# Fitting a nanobody to an acidic site on a bacterial antidote protein

A surface that mixes carboxylates with hydrophobic side chains sets a binder two tasks: it must cover the nonpolar groups, and it must compensate any charge that it pulls out of water. This site on a bacterial putative addiction module antidote protein poses both, across helices and the loops beside them.

Target sequence: MELKEFDIADYLDSPEVIAEYLSQILEDGDPAELVDALGDVARATGMSHIAELTGLGRESLYKTFKEGTQPRFDTVVKVLKAAGLQLTIVPARHARASGGSSQGLG

Starting nanobody: EVQLVESGGGLVQPGRSLTLSCAASGFTSISGAMGWYRQAPGKQRELVAAIKNKFIHYADSVKGRFTISRDNAKNSIYLQMNSLRPEDTALYYCARKDYTSGDLEDVWGQGTQVTVSS

The two are predicted to dock like this:
Amino acid sequence: MELKEFDIADYLDSPEVIAEYLSQILEDGDPAELVDALGDVARATGMSHIAELTGLGRESLYKTFKEGTQPRFDTVVKVLKAAGLQLTIVPARHARASGGSSQGLG
Amino acid sequence: EVQLVESGGGLVQPGRSLTLSCAASGFTSISGAMGWYRQAPGKQRELVAAIKNKFIHYADSVKGRFTISRDNAKNSIYLQMNSLRPEDTALYYCARKDYTSGDLEDVWGQGTQVTVSS
Repeated sequence: MELKEFDIADYLDSPEVIAEYLSQILEDGDPAELVDALGDVARATGMSHIAELTGLGRESLYKTFKEGTQPRFDTVVKVLKAAGLQLTIVPARHARASGGSSQGLG
Repeated sequence: EVQLVESGGGLVQPGRSLTLSCAASGFTSISGAMGWYRQAPGKQRELVAAIKNKFIHYADSVKGRFTISRDNAKNSIYLQMNSLRPEDTALYYCARKDYTSGDLEDVWGQGTQVTVSS
């Protein structure tokens, strides 16, 4: 058997990879892509676990992250926390933050 | 109407290169994963390469020889195939994942033939 359906969720296997994936969407992609990407993250994290944290049934949760939907913000935050992430706000004048790396050592 | 149109197939000698193109039209979604699959005579269809945003996956048999890329402005993906071998001979399909009527579905093109023969 050689047919294998591709699902990006199979490759989102650490919080660092997930953060990079979502960050690229927020920088380069259409904001509508974020909803679909959160669905990928939810599948990678575990839909049963996300269902417990959000209080949604599994079927409702699949519908929540279909492209074209508008998930509640508290649901978005819960998915990110379950994936090992948190939201942080930085000033827009932090112009080199995406290109600057933590360098060096103290 | 959603469509995927492949082009660029042909007959080439072993060791040569080809570039396949796949143009997508009619999609309202911009976030679907896209990829190339192939089916050789007498074999099942297999994934060759897939792309979603900047994430890329290749089948082991083509790593280092094939490169998938995407141009969002043209709503297209490409497959650069280098160092072609006779075993790469197959009908190559473009496919895209998309939600339709609540289900995640594959949308397929008609395919473009690649034949590698001396």

All structures and effects on binding described here are computed, and none has been measured. Numbering runs sequentially along each chain, without an antibody scheme.

At the start, the nanobody's CDR1 lies against target D30, E33, D36 and E67. CDR2 spans target F6, I8, Y11 and Y21 and reaches the acidic D28, D36 and D40, while CDR3 meets target E5 and K66. Each design is made from the baseline, the best sequence so far, and compared with it.

## Design 1: A50K/Y99Q

A50K/Y99Q is predicted to bind worse. In the baseline, A50 in CDR2 rests against target F6, and Y99 in CDR3 against target K66. The variant cannot be placed reliably, so its contacts are unknown. Lysine may be too long and polar beside the phenyl ring, but either change could be responsible.

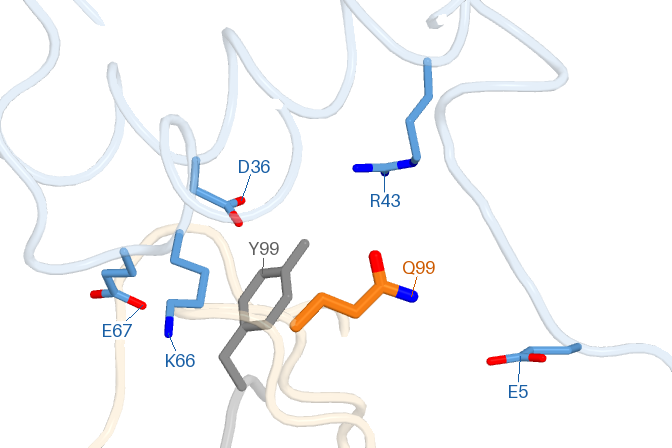
Y99Q, with the variant overlaid on the baseline pose near target E5, R43 and K66; the old side chain is gray, the new one orange and target residues blue. The close-ups each come from a single predicted structure, whose polar contacts are dashed; the description keeps to bonds found in a majority of the models.

## Design 2: S31Y/N53R

With S31Y/N53R, predicted binding is about the same, and the baseline stays. In CDR1, Y31 trades serine's hydrogen bond to target E67 for one to D30. In CDR2, R53 gives up asparagine's hydrogen bond to target Y21, bonding instead to the Q24 backbone and forming salt bridges with D28 and E33. Gains and losses may simply cancel.

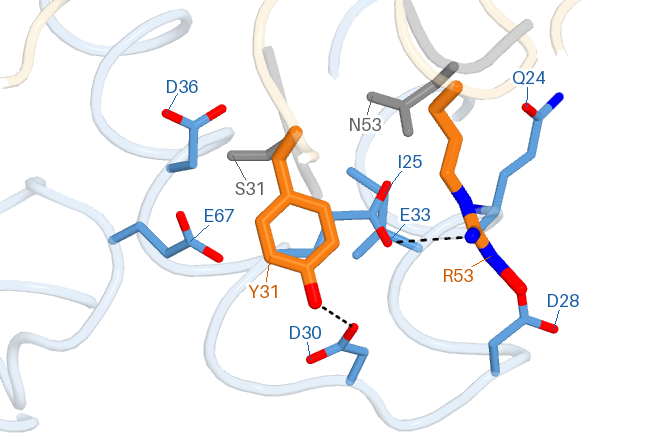
S31Y and N53R among target Q24, D28, D30, E33 and E67.

## Design 3: A50R/D106F

The pair A50R/D106F is predicted to bind worse. Beforehand, binder A50 contacts target F6, and D106 in CDR3 only grazes target E5; afterwards there is no dependable model of the complex. A long cation again seems a poor match for position 50, although neither design tests it alone.

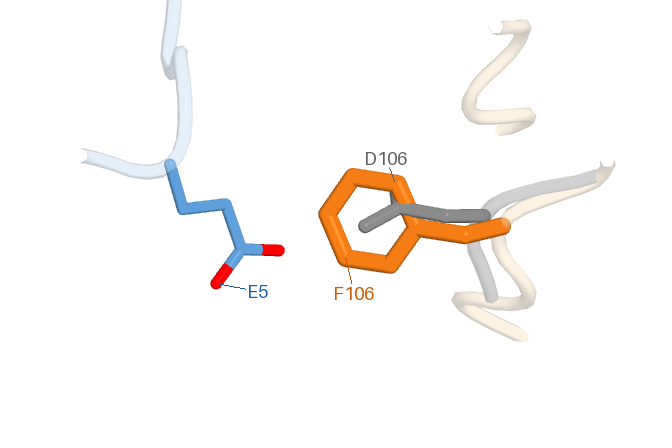
D106F beside target E5, with the variant overlaid on the baseline pose.

## Design 4: K97W

K97W is predicted to bind far better and becomes the baseline. The CDR3 lysine forms a salt bridge with target E5, whereas tryptophan hydrogen-bonds to E5 and lies against both E5 and F6. Binder Y37, in the framework, gains hydrogen bonds to the backbone of target K4 and F6. At target E67, binder I30 gains packing as S31 loses its hydrogen bond. Covering this loop with nonpolar surface is probably worth more than the original ion pair.

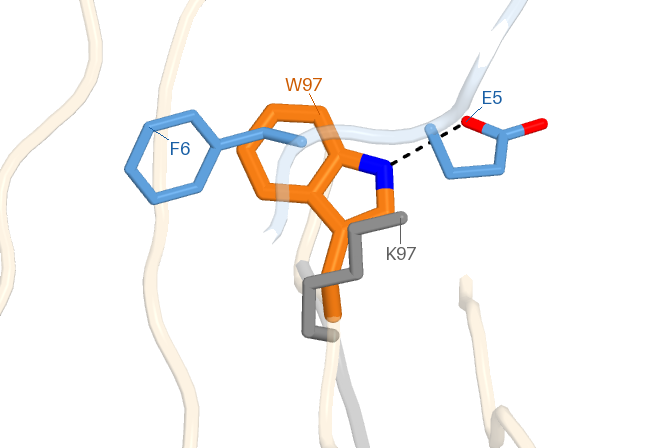
K97W at target E5 and F6, with the old binder overlaid on the new pose.

## Design 5: K54T/G102V

K54T/G102V gives a nanobody predicted to bind far worse. T54 in CDR2 still touches target Q24 but loses lysine's salt bridge to D28. V102 in CDR3 reaches target E59 and Y62, where glycine hardly makes contact. The lost charge pair is the likelier cause, though replacing glycine could also strain the loop.

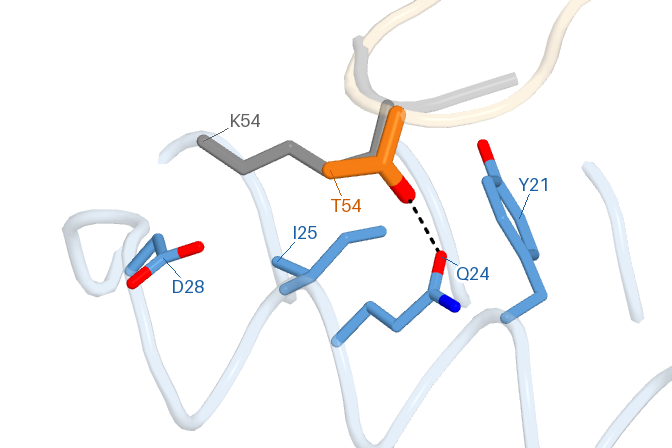
K54T near target Y21, Q24, I25 and D28.

## Design 6: W97L

With W97L, the nanobody is predicted to bind better, and leucine is carried forward. It keeps the packing against target E5 and F6 without the indole's hydrogen bond. Target E5 now takes a hydrogen bond from binder Y37 and a salt bridge from binder R45, although Y37 and Y99 each lose a bond to the target backbone. The smaller side chain may preserve the nonpolar cover while letting the framework reach the carboxylate.

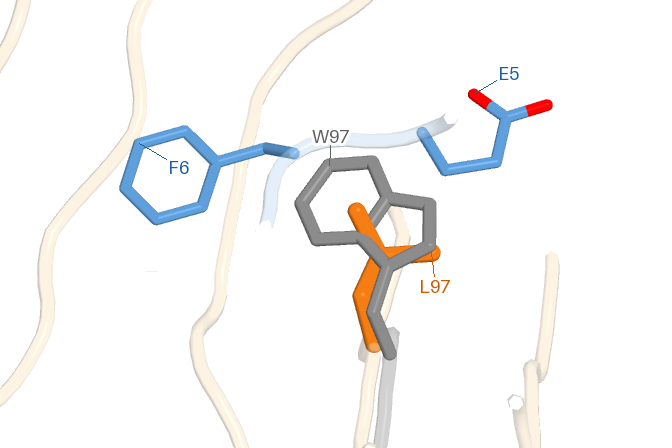
W97L against target E5 and F6.

## Design 7: I30S

I30S leaves predicted binding essentially unchanged and is not kept. In CDR1, isoleucine lies against target A32, E33 and E67. Serine gives up that packing, retains the backbone hydrogen bond to E67 and adds one from its hydroxyl. New polar contacts, including one from binder T100 to target D36, plausibly offset the loss.

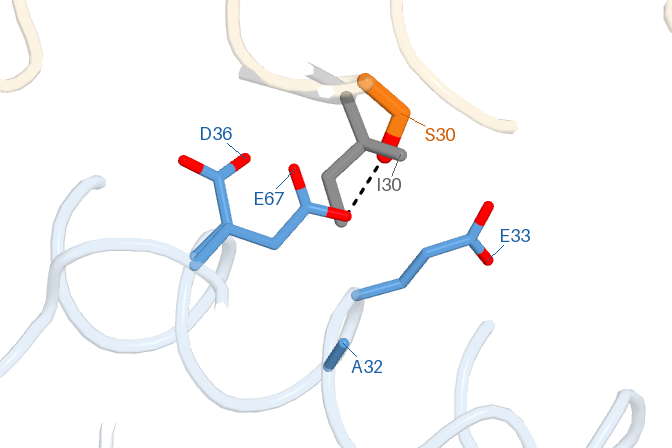
I30S near target A32, E33, D36 and E67.

## Design 8: K52D

K52D is predicted to bind far worse. The CDR2 lysine runs along target I8 and ends in salt bridges with D36 and D40. The variant yields no trustworthy pose, but aspartate would be expected to remove those bridges and bring a negative charge toward the same carboxylates.

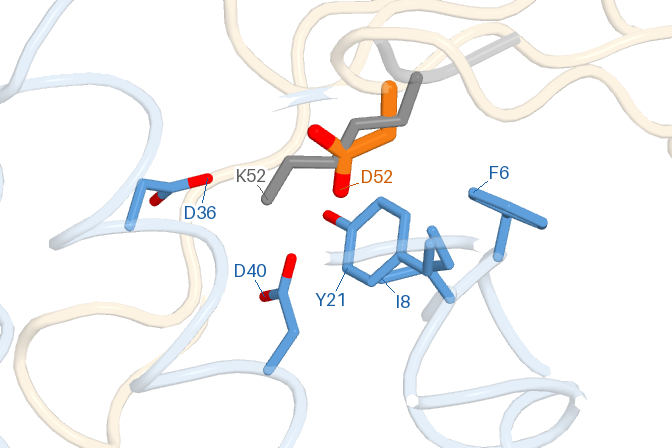
K52D with target I8, D36 and D40.

## Design 9: S29K/Y99N

Together, S29K/Y99N make predicted binding far worse. In CDR1, K29 exchanges serine's hydrogen bond to target E67 for a salt bridge with D30. Binder Y99, which in this baseline bonds to the backbone of target E5 and leans on D7 and R43, becomes an asparagine that scarcely reaches them. Binder Y37 also loses its hold on target E5, and binder D106 comes close to that like charge. Losing the tyrosine may unsettle the whole patch, but its effect is not isolated.

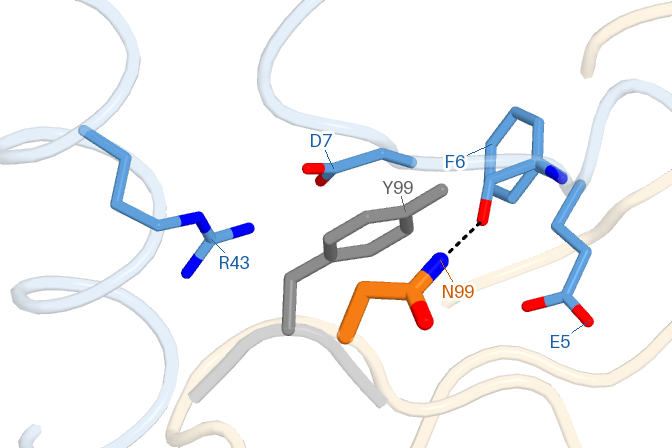
Y99N beside target E5, F6, D7 and R43.

## Design 10: K52W

The K52W variant is predicted to bind far worse. No reliable arrangement emerges to compare with lysine's contacts at target I8, D36 and D40. Tryptophan could in principle cover I8, but it is bulky and offers the aspartates no countercharge, so nonpolar surface alone seems insufficient here.

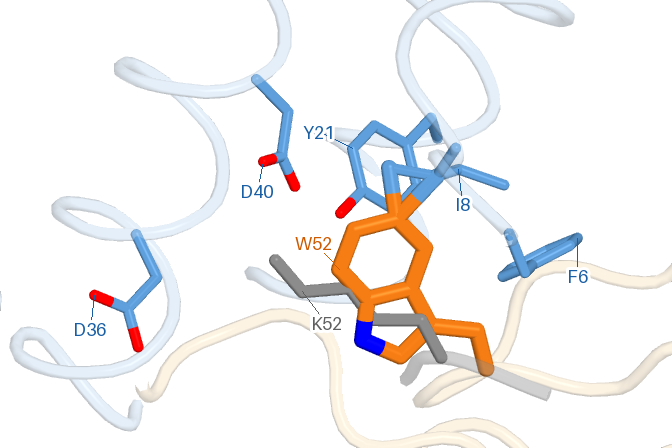
K52W among target F6, I8, Y21, D36 and D40.

## Design 11: K52N

For K52N, predicted binding is again far worse, and the pose is uncertain. Asparagine is neither acidic nor bulky, so repulsion and crowding cannot explain all the results at this position. The simplest reading is that each replacement lacks lysine's reach past target I8 and its positive charge at D36 and D40.

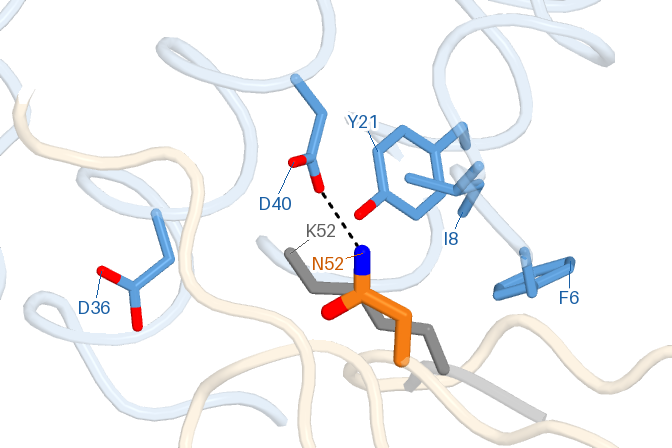
K52N near target I8, D36 and D40.

## Design 12: L97V/Y99G

L97V/Y99G is predicted to bind far worse. Binder L97 covers target E5 and F6, while Y99 engages the E5 backbone, D7 and R43. Trimming both presumably strips much of CDR3's contact surface, and glycine may loosen the loop. The modelled complex is too doubtful to confirm this, and the two effects cannot be separated.

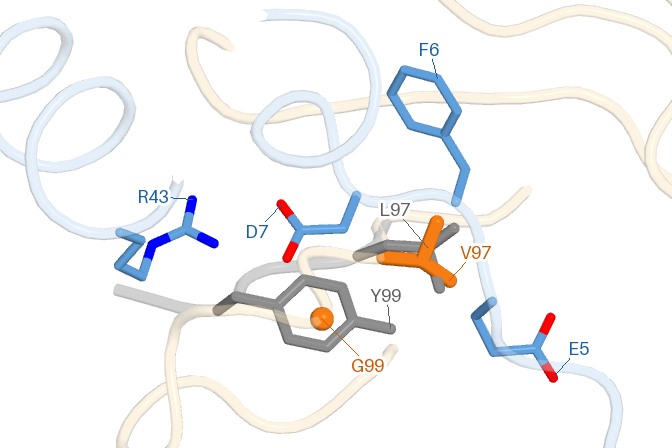
L97V and Y99G, with the variant overlaid on the baseline pose at target E5, F6, D7 and R43.

## Design 13: S31D

With S31D, the nanobody is predicted to bind far worse. Binder S31 only brushes target D36, and the variant has no credible placement, so contacts alone do not explain the size of the loss. Repulsion from target E33 and D36 is a reasonable inference, since charge acts beyond touching distance.

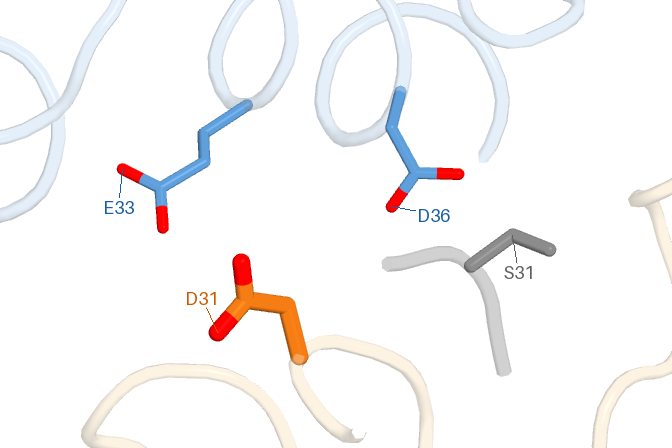
S31D near target E33 and D36, with the variant overlaid on the baseline pose.

## Design 14: T100Y

T100Y is predicted to bind worse. Both side chains at this CDR3 position contact target K66, so the ring finds no new partner. Elsewhere, binder I30 leaves target A32 and E33, and binder H57 leaves target F6, while S31 regains its bond to target E67. The larger residue may shift how the nanobody sits.

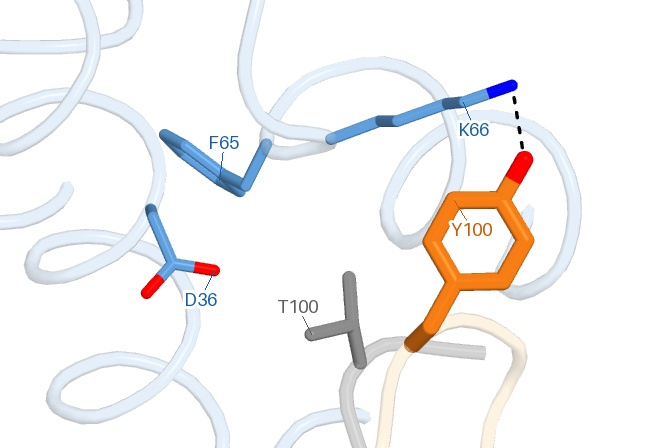
T100Y with target D36, F65 and K66.

## Design 15: S31Y

On its own, S31Y is predicted to bind worse. Where serine just reaches target D36, tyrosine hydrogen-bonds to D30 and spreads over A32, E33 and D36. However, binder I30 loses its packing against A32 and E33, suggesting that the ring displaces its neighbour. The neutral result in design 2 involves N53R and a different baseline, either of which could account for the difference.

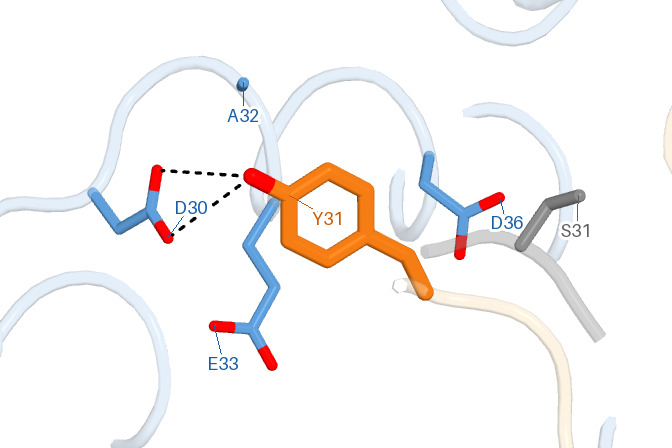
S31Y among target D30, A32, E33 and D36.

## Design 16: F55L/Y99N

The combination F55L/Y99N is predicted to bind far worse. F55 in CDR2 nestles among target F6, I8, Y11 and Y21, and binder Y99 meets target E5, D7 and R43. The variant's contacts cannot be assigned with confidence. Leucine may fill the aromatic cluster less well, but Y99N also appears in design 9 and could explain much of the loss.

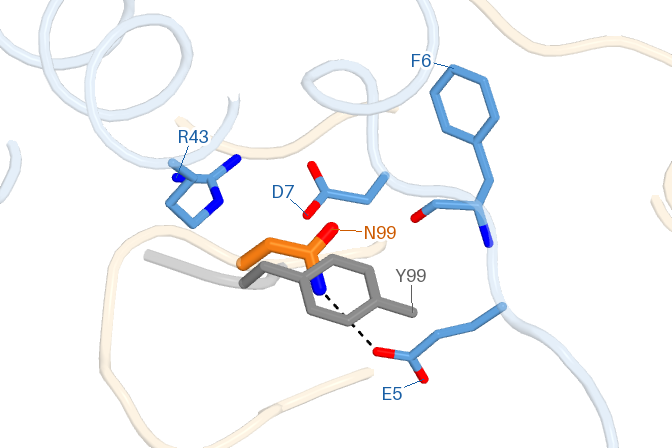
Y99N near target E5, F6, D7 and R43.

## Design 17: N53H/S101K

N53H/S101K is predicted to bind better, and both changes are kept. H53 in CDR2 loses asparagine's hydrogen bond to target Y21 but stays against Y21 and I25, extends to E33, D36 and A37, and hydrogen-bonds to D36. Binder position 101 only skims target Y62, before and after. The gain comes despite binder K52 approaching the like charge of target R43, and T100 leaving target K66. Histidine's broader fit is the visible explanation, though the added lysine could help near an acidic target.

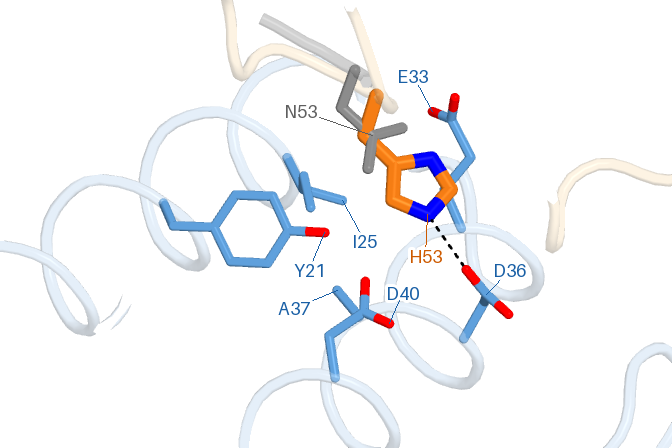
N53H among target Y21, I25, E33, D36 and A37.

## What this target wants from a binder

The best design overall carries N53H/K97L/S101K and is predicted to bind far better than the start, with a confidently modelled interface.

Final sequence: EVQLVESGGGLVQPGRSLTLSCAASGFTSISGAMGWYRQAPGKQRELVAAIKHKFIHYADSVKGRFTISRDNAKNSIYLQMNSLRPEDTALYYCARLDYTKGDLEDVWGQGTQVTVSS

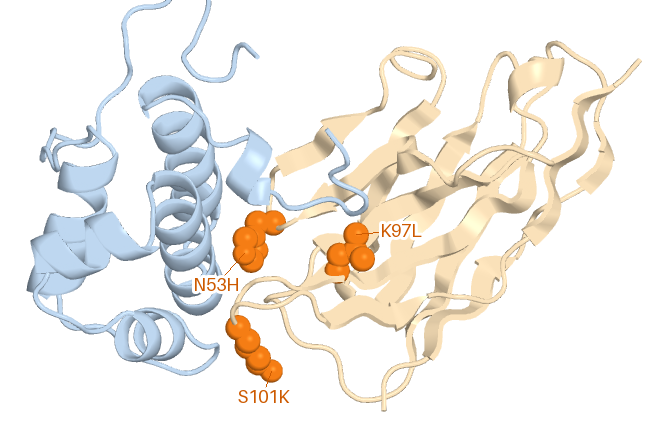
The final complex, with the target pale blue, the binder pale orange and the side chains that differ from the start as orange spheres.

The predictions favor positive charge in particular places. The clearest is binder K52, paired with target D36 and D40; K54 opposite target D28 is supported less directly. Beside target E5 and F6, position 97 does better with a hydrophobic residue, leucine ahead of tryptophan and both well ahead of lysine, with framework Y37 and R45 free to satisfy the carboxylate.

They also favor rings at binder F55 in the target's aromatic cluster, H53 against its helices and Y99 along its N-terminal segment, plus a small A50 beside target F6, although all of these preferences rest on paired changes. They argue against replacing binder K52, putting an acid at position 31, or adding tyrosine alone at 31 or 100, where extra bulk appears to cost contacts elsewhere in the interface.